# Mutating a minibinder against a polymer-forming cytoskeletal protein

A phenylalanine juts from a helix of our target, a polymer-forming cytoskeletal protein. Around it lie leucine and isoleucine side chains, with an arginine and an aspartate close by. An 84-residue minibinder covers this site, mainly with its first and fourth helices.

Target sequence: MSAAQQHESQGVAYLRRPEQPQEEVPQTARPRGRSPISHLRAMFDRIIDTFATDADGVFYVDHDKHNIRSTFSGDFELEGTIKTRAGALFKGKLNSAGSVIKSEGTVVIDVDAEIAIDIECEMLIVLGKHTGKAKVRGTLVNVGVIKGEYEYGALESLGTIEGTIVQIGE

Starting binder: MTTMELFMRDYLKNLAQVYKEEGDYKNMKLIEDLIESKDDLEEKFAKFYKIIKNDKHADTGIDMLKKMVEAHGMDFEAFEKANN

In silico complex, binder last:
Amino acid sequence: MSAAQQHESQGVAYLRRPEQPQEEVPQTARPRGRSPISHLRAMFDRIIDTFATDADGVFYVDHDKHNIRSTFSGDFELEGTIKTRAGALFKGKLNSAGSVIKSEGTVVIDVDAEIAIDIECEMLIVLGKHTGKAKVRGTLVNVGVIKGEYEYGALESLGTIEGTIVQIGE
Amino acid sequence: MTTMELFMRDYLKNLAQVYKEEGDYKNMKLIEDLIESKDDLEEKFAKFYKIIKNDKHADTGIDMLKKMVEAHGMDFEAFEKANN
């Protein structure tokens, strides 16, 4: 029942939703059976439901489910704005700080990707590392590392968060 | 690193933080050591099971482990029997 705490290499990344108060405490009462590990389990369940599983038990982002129609594999530089009407998946490394991708769908930062770009999208799924700003109209799912400034409708994160996050639209 | 390996690592990091907040530094350290180990994923499942099964978080932790084991394509009942 403690307030969000301080700073460990992992602890800095794990924030609680602002609408919950303390202890003071909370407690009283918060919680009929709500414990930190129950919240962790519930969040894990929601995150794992974002992915599909192949016959060997390997999780992946289903391109059809997320309408991924564009895949970006490193070895290019971007200046300006990319607009996609469908989902987009980034592999490799892209250092295009100050440039923007605006997607009407889901943007995925794949497992080994390290992508520096500003993002506006409906859903953002980060398995690798993102640096920059993102405005996510719906859900931000983070299993990797995000660093920068993030606005989102909902957040589902087990990964590392460095920087500022803000829930919007509710 | 595969997506399930990321999930396991991230879940364990969050669990270690839960133990830290509870003051359970013994289990925190056991989980931190498991994160850093060179064990493959299935061996990490087995070691996590042994850490959590007699802990106060057993019900929730075993349920979560079952989800990961089954999502990885393994039969949890057989896994549990092999590691009891």
């Amino acid at each position: 029942m403690s307030a969000a705490q301080q700073h460990e290499s992992q602890g800095v990344a794990y924030l609680r939703r602002p609408e919950q108060p303390q202890e003071e405490v909370p407690q009283t009462a918060r919680p009929r059976g709500r414990s930190p590990i129950s919240h962790l389990r519930a969040m894990f369940d929601r995150i794992i439901d974002t992915f599909a599983t192949d016959a060997d038990g390997v999780f992946y982002v289903d391109h059809d489910k997320h309408n991924i129609r564009s895949t970006f594999s490193g070895d290019f530089e971007l200046e300006g704005t990319i607009k996609t009407r469908a989902g987009a998946l980034f592999k490799g490394k892209l250092n295009s700080a100050g440039s923007v991708i605006k997607s009407e769908g889901t943007v995925v930062i794949d497992v080994d990707a390290e992508i520096a770009i500003d993002i506006e999208c409906e859903m953002l799924i980060v398995l690798g590392k993102h640096t920059g700003k993102a405005k996510v109209r719906g859900t931000l799912v983070n299993v990797g590392v995000i660093k920068g400034e993030y606005e989102y409708g909902a957040l589902e994160s087990l990964g590392t968060i460095e920087g500022t996050i803000v829930q919007i639209g509710e | 690193m595969t997506t399930m390996e990321l999930f396991m690592r991230d879940y364990l990091k969050n669990l270690a933080q839960v133990y830290k907040e509870e003051g359970d530094y013994k289990n925190m350290k056991l989980i931190e050591d498991l994160i850093e180990s060179k064990d493959d994923l299935e061996e990490k499942f087995a070691k996590f099971y042994k850490i959590i099964k007699n802990d106060k978080h057993a019900d929730t932790g075993i349920d979560m482990l079952k989800k990961m084991v089954e999502a990885h394509g393994m039969d949890f009942e057989a896994f549990e029997k092999a590691n009891n």

Every structure and binding effect here is a computed prediction, and nothing has been measured. Each candidate adds mutations to the baseline, the best design so far.

## M8F/Y11F/Q17N

All three mutations fall in binder helix 1. Tyr11 rests against target Leu40 and Phe44, while Met8 and Gln17 have no lasting contact. Does this trio loosen the binder's hold?

Prediction: No, the modelled hold becomes much firmer, and this candidate becomes the baseline.

Phe11 stays against target Phe44 as the binder shifts. Binder Phe7 trades target Phe51 for Leu158, and binder Val18 reaches target Leu40. Shedding the tyrosine hydroxyl may suit this oily patch, but no single mutation can take the credit.

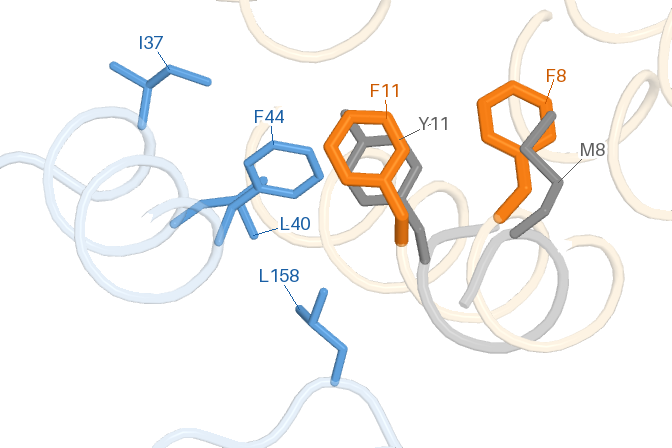
Y11F and M8F with target Ile37, Leu40, Phe44 and Leu158, showing old side chains in gray, new ones in orange and target residues in blue. Dashes in these pictures mark polar contacts in a single prediction; a bond that most other predictions lack is treated as absent in the text.

## A71Y

Ala71, in binder helix 4, touches target Thr53. What happens to binding with a tyrosine here?

Prediction: It likely stays put, and the baseline stands.

The ring adds target Ile48 and Phe59 as neighbors. There seems to be room for bulk, but little reward for it.

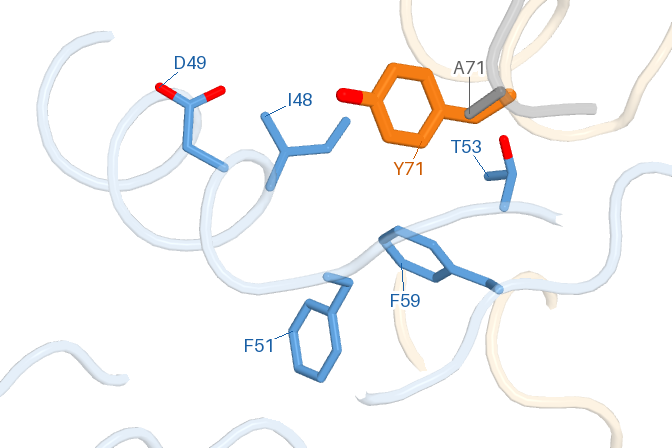
A71Y with target Ile48, Thr53 and Phe59.

## H57V

His57 sits in a binder loop against target Ile37. Does valine strengthen or weaken binding?

Prediction: Neither. Expected binding is about the same, so His57 stays.

Valine keeps the Ile37 contact, which apparently needs no histidine ring. Elsewhere, binder Glu21 leaves target Pro36.

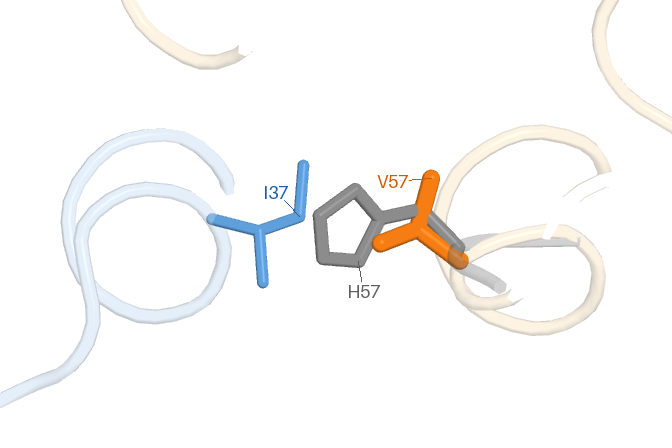
H57V beside target Ile37, with the old binder laid onto the new pose.

## K13F/N14L/A71L

In binder helix 1, Lys13 has no regular partner and Asn14 meets target Leu40 and Leu158. Binder Ala71 touches target Thr53. Is a candidate with all three made more hydrophobic better, worse or the same?

Prediction: Far worse in computed binding, so it is dropped.

Yet contacts grow: Phe13 reaches target Arg16, Leu14 adds target Arg17, and Leu71 meets target Ile48 and Phe59. These gains do not explain the loss, and no one mutation can be blamed.

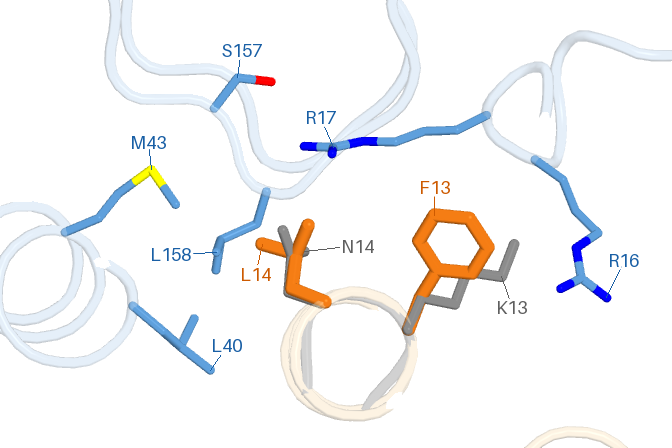
N14L and K13F with target Arg16, Arg17, Leu40 and Leu158, the old binder overlaid on the new pose.

## D40S

Asp40 lies in a binder loop, with no stable contact to the target. Does serine make the better binder?

Prediction: Yes, it is predicted to be far better, and D40S joins the baseline.

Ser40 has no stable contact either, but binder Thr3 now meets target Phe51 and Leu127, and binder Leu6 also reaches Leu127. The effect is presumably indirect, perhaps through loop shape or the loss of a negative charge.

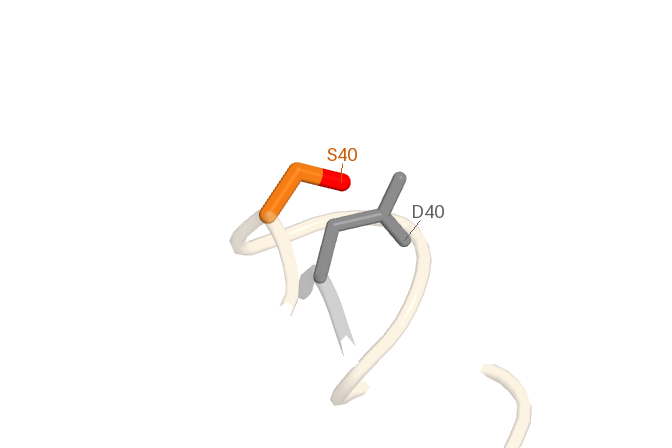
D40S, with no target residue near enough to draw.

## D10T/F48L/T60E

Binder Asp10 (helix 1) lies against target Val143 and Leu158, and binder Thr60 (helix 4) against target Ile37 and Arg41. Binder Phe48 (helix 3) has no steady partner on the target. What is the net effect of changing all three?

Prediction: Essentially no net effect on modelled binding, and none is kept.

Thr10 adds a hydrogen bond to the backbone of target Val143, while Glu60 loses target Arg41 despite their opposite charges. Gains and losses may cancel.

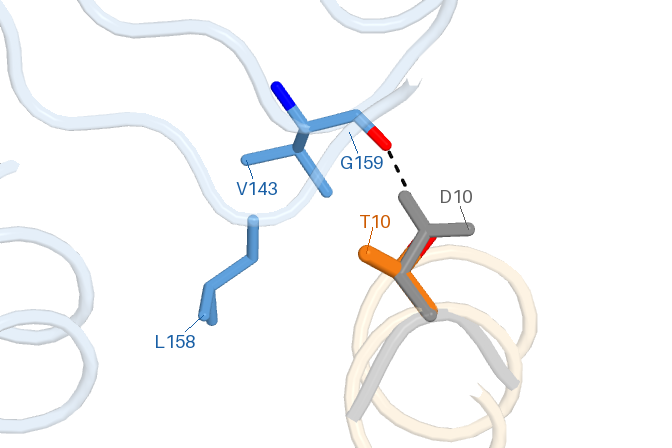
D10T with target Val143, Leu158 and Gly159, the old binder overlaid on the new pose.

## F7I

Phe7, in binder helix 1, nestles among target Phe44, Ile47, Ile48, Phe59, Val143 and Leu158. Does isoleucine reduce the hold?

Prediction: Yes, the expected hold is weaker, so Phe7 stays.

Ile7 keeps most of these neighbors, swapping target Leu158 for Phe51. However, the binder shifts, and its Ala71 loses a backbone hydrogen bond to target Thr53. A flat ring probably fills this pocket better than a smaller, branched chain.

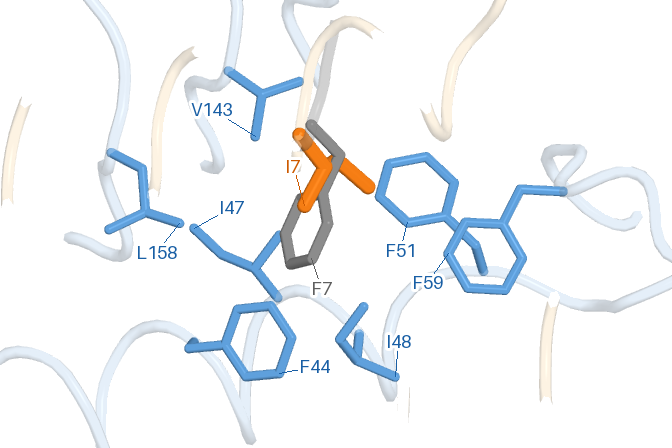
F7I among target Phe44, Ile47, Ile48, Phe51, Phe59, Val143 and Leu158.

## D10V

Binder Asp10 places a charge beside the target's hydrophobic Val143 and Leu158. What happens to binding when it becomes valine?

Prediction: It likely holds level, leaving the baseline as it is.

Val10 touches the same pair. Together with the earlier threonine candidate, this suggests that the position accepts compact side chains of quite different polarity.

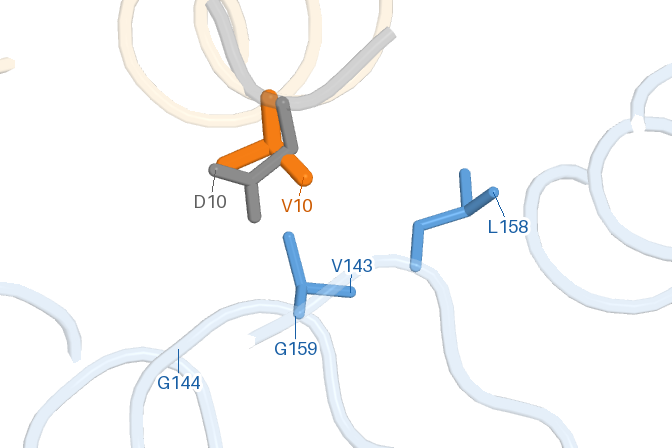
D10V with target Val143, Gly144, Leu158 and Gly159.

## L6I

Leu6, in binder helix 1, leans on target Leu127 and Val143. Does its isomer strengthen or weaken binding?

Prediction: Neither. Computed binding is about the same, and Leu6 remains.

Ile6 keeps target Val143 and exchanges Leu127 for Val111, plausibly an even trade of hydrophobic contacts.

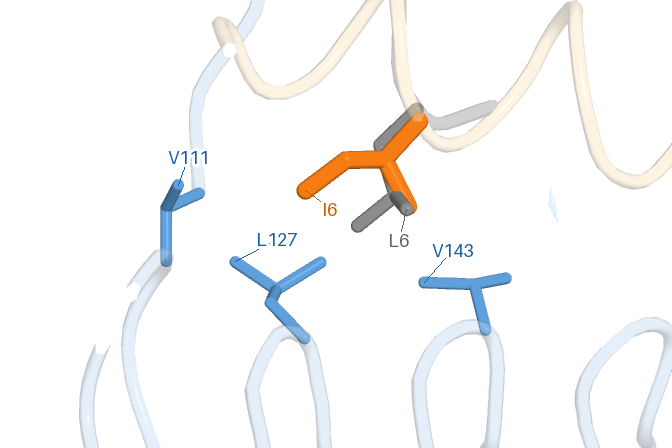
L6I with target Val111, Leu127 and Val143.

## N14R/H72S/G73S

Binder Asn14 touches target Leu40 and Leu158 and, in this baseline, hydrogen-bonds to the Leu158 backbone. Binder His72 (helix 4) grazes target Gly57, and the adjoining loop's Gly73 grazes target Thr53 and Gly57. Is replacing them better, worse or the same?

Prediction: Worse for modelled binding, so the baseline stands.

Arg14 adds target Met43 but loses the hydrogen bond, and the serines make little contact. The binder shifts, its Thr3 and Leu6 leaving target Leu127. The lost bond may matter, though the serines could contribute too.

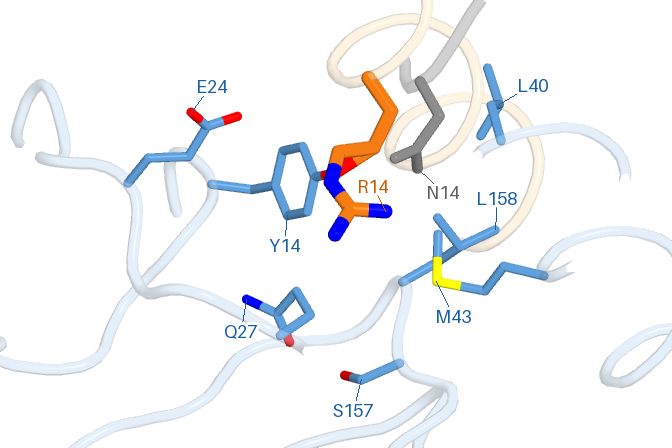
N14R with target residues including Leu40, Met43, Ser157 and Leu158.

## H57I

Back in the binder loop, His57 touches target Ile37. Does isoleucine give the better binder?

Prediction: No, it is predicted to be comparable and is not adopted.

Like valine, isoleucine preserves the Ile37 contact. All three side chains seem to serve about equally here.

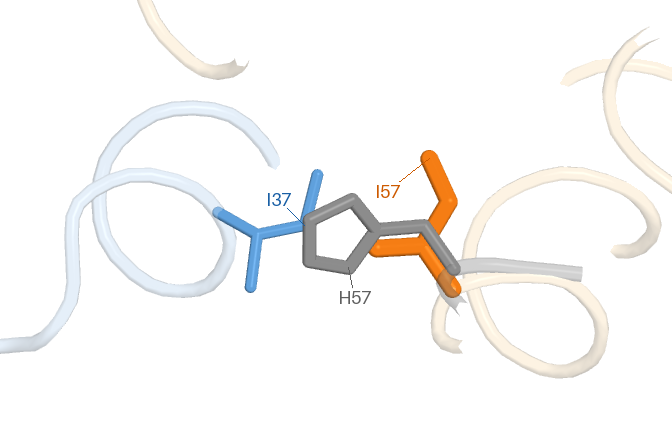
H57I beside target Ile37.

## M1K

Met1, at the binder's tip, only brushes target Val111 and Asp112. What is the net effect of lysine?

Prediction: No real change in expected binding, so Met1 stays.

Lys1 brushes the same residues without forming a salt bridge to Asp112. The chain end may be too loosely placed to exploit that charge.

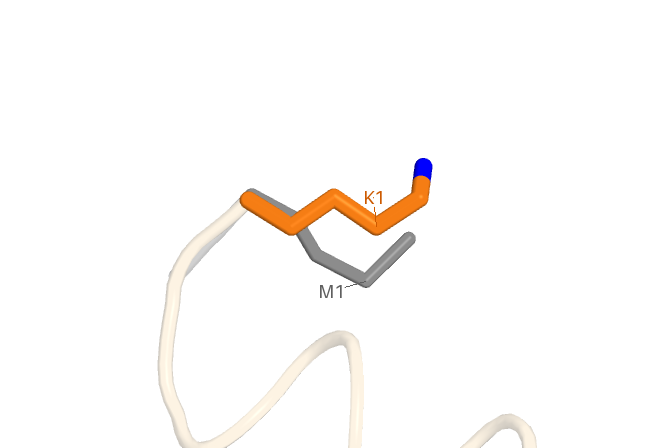
M1K, with no target residue close enough to show.

## F7Y/N14L/M64F

Binder Phe7 fills its hydrophobic pocket, and binder Asn14 bonds to the backbone of target Leu158. Met64, in binder helix 4, lies against target Arg41 and Phe44. Does mutating all three reduce the hold?

Prediction: Yes, the computed hold is greatly reduced, and the candidate is set aside.

No reliable pose emerges, so there are no new contacts to interpret. A buried hydroxyl, a lost hydrogen bond and crowding by the new Phe64 ring are all possible causes.

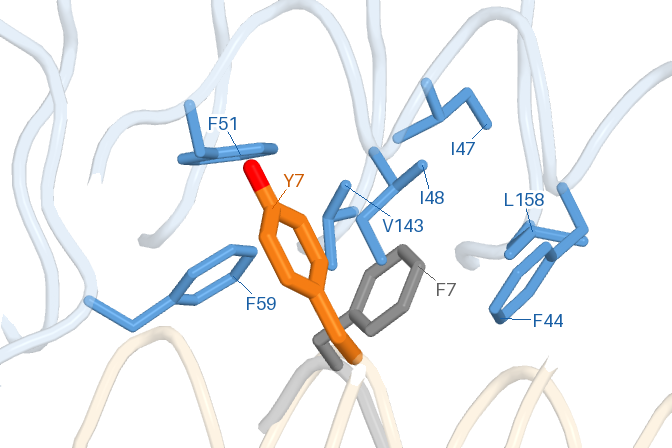
F7Y laid onto the earlier design's pose, among target residues including Phe44, Ile48, Phe59 and Val143.

## D63G

Asp63, in binder helix 4, forms a salt bridge with target Arg41. What happens to binding with glycine in its place?

Prediction: It likely drops sharply, so Asp63 is kept.

Gly63 scarcely reaches Arg41, and binder Thr3 and Leu6 lose target Leu127. The missing salt bridge is a likely cause, although glycine can also destabilize a helix.

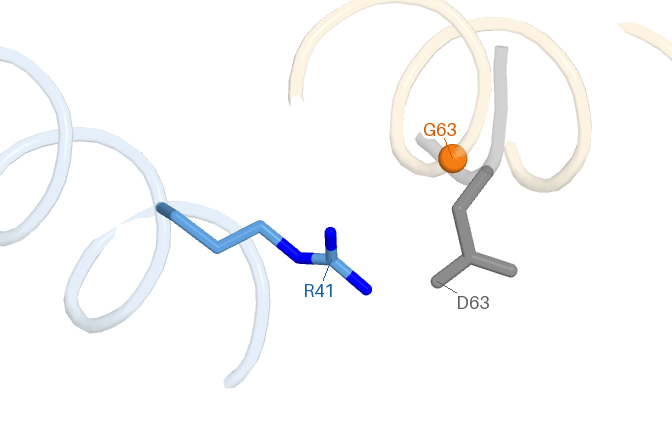
D63G beside target Arg41.

## M4Q/F7E/F11L

Along binder helix 1, Met4 touches target Phe59, Phe7 occupies the pocket, and Phe11 now meets target Leu40 as well as Phe44. Do these mutations strengthen or weaken binding?

Prediction: They are expected to weaken it greatly, and the baseline is unchanged.

Gln4 gains a hydrogen bond to the backbone of target Gly57, and Leu11 keeps the old partners. Glu7, however, loses target Phe44, Ile47, Ile48 and Leu158. A charge in this oily pocket is the leading suspect, though it is not tested alone.

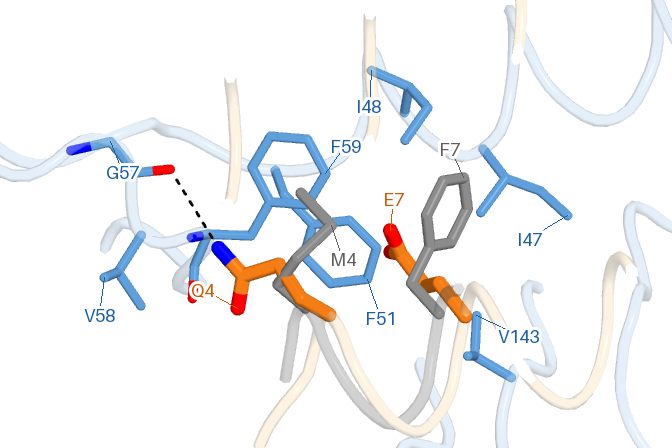
F7E and M4Q with target residues including Phe51, Gly57, Phe59 and Val143.

## The resulting design: M8F/Y11F/Q17N/D40S

The best design overall carries these four mutations and is predicted to bind far better than the start, with a confidently modelled interface.

Final binder: MTTMELFFRDFLKNLANVYKEEGDYKNMKLIEDLIESKDSLEEKFAKFYKIIKNDKHADTGIDMLKKMVEAHGMDFEAFEKANN

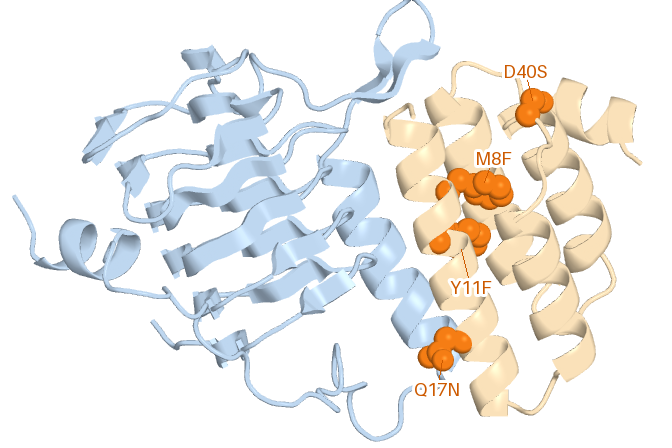
The final complex, with the target in pale blue, the binder in pale orange and the mutated side chains as orange spheres.

## What this target wants

The predictions favor a hydrophobic center, with binder Phe7 in the pocket lined by target Phe44, Phe59 and Val143. Binder Phe11, Met64 and Met68 also gather around Phe44. Around this center, they favor binder Asp63 paired with target Arg41 and, less certainly, binder Asn14 bonded to the backbone of target Leu158. Every candidate replacing Asn14 fares worse, but each carries other mutations too.

Binder positions 1, 6, 10, 57 and 71 tolerate the single mutations tried, without predicted gain. Away from the interface, serine is favored over aspartate at binder position 40.

The predictions argue against shrinking binder Phe7, removing Asp63 and probably making position 7 polar. They also give no reason to add hydrophobic bulk merely to make more contacts.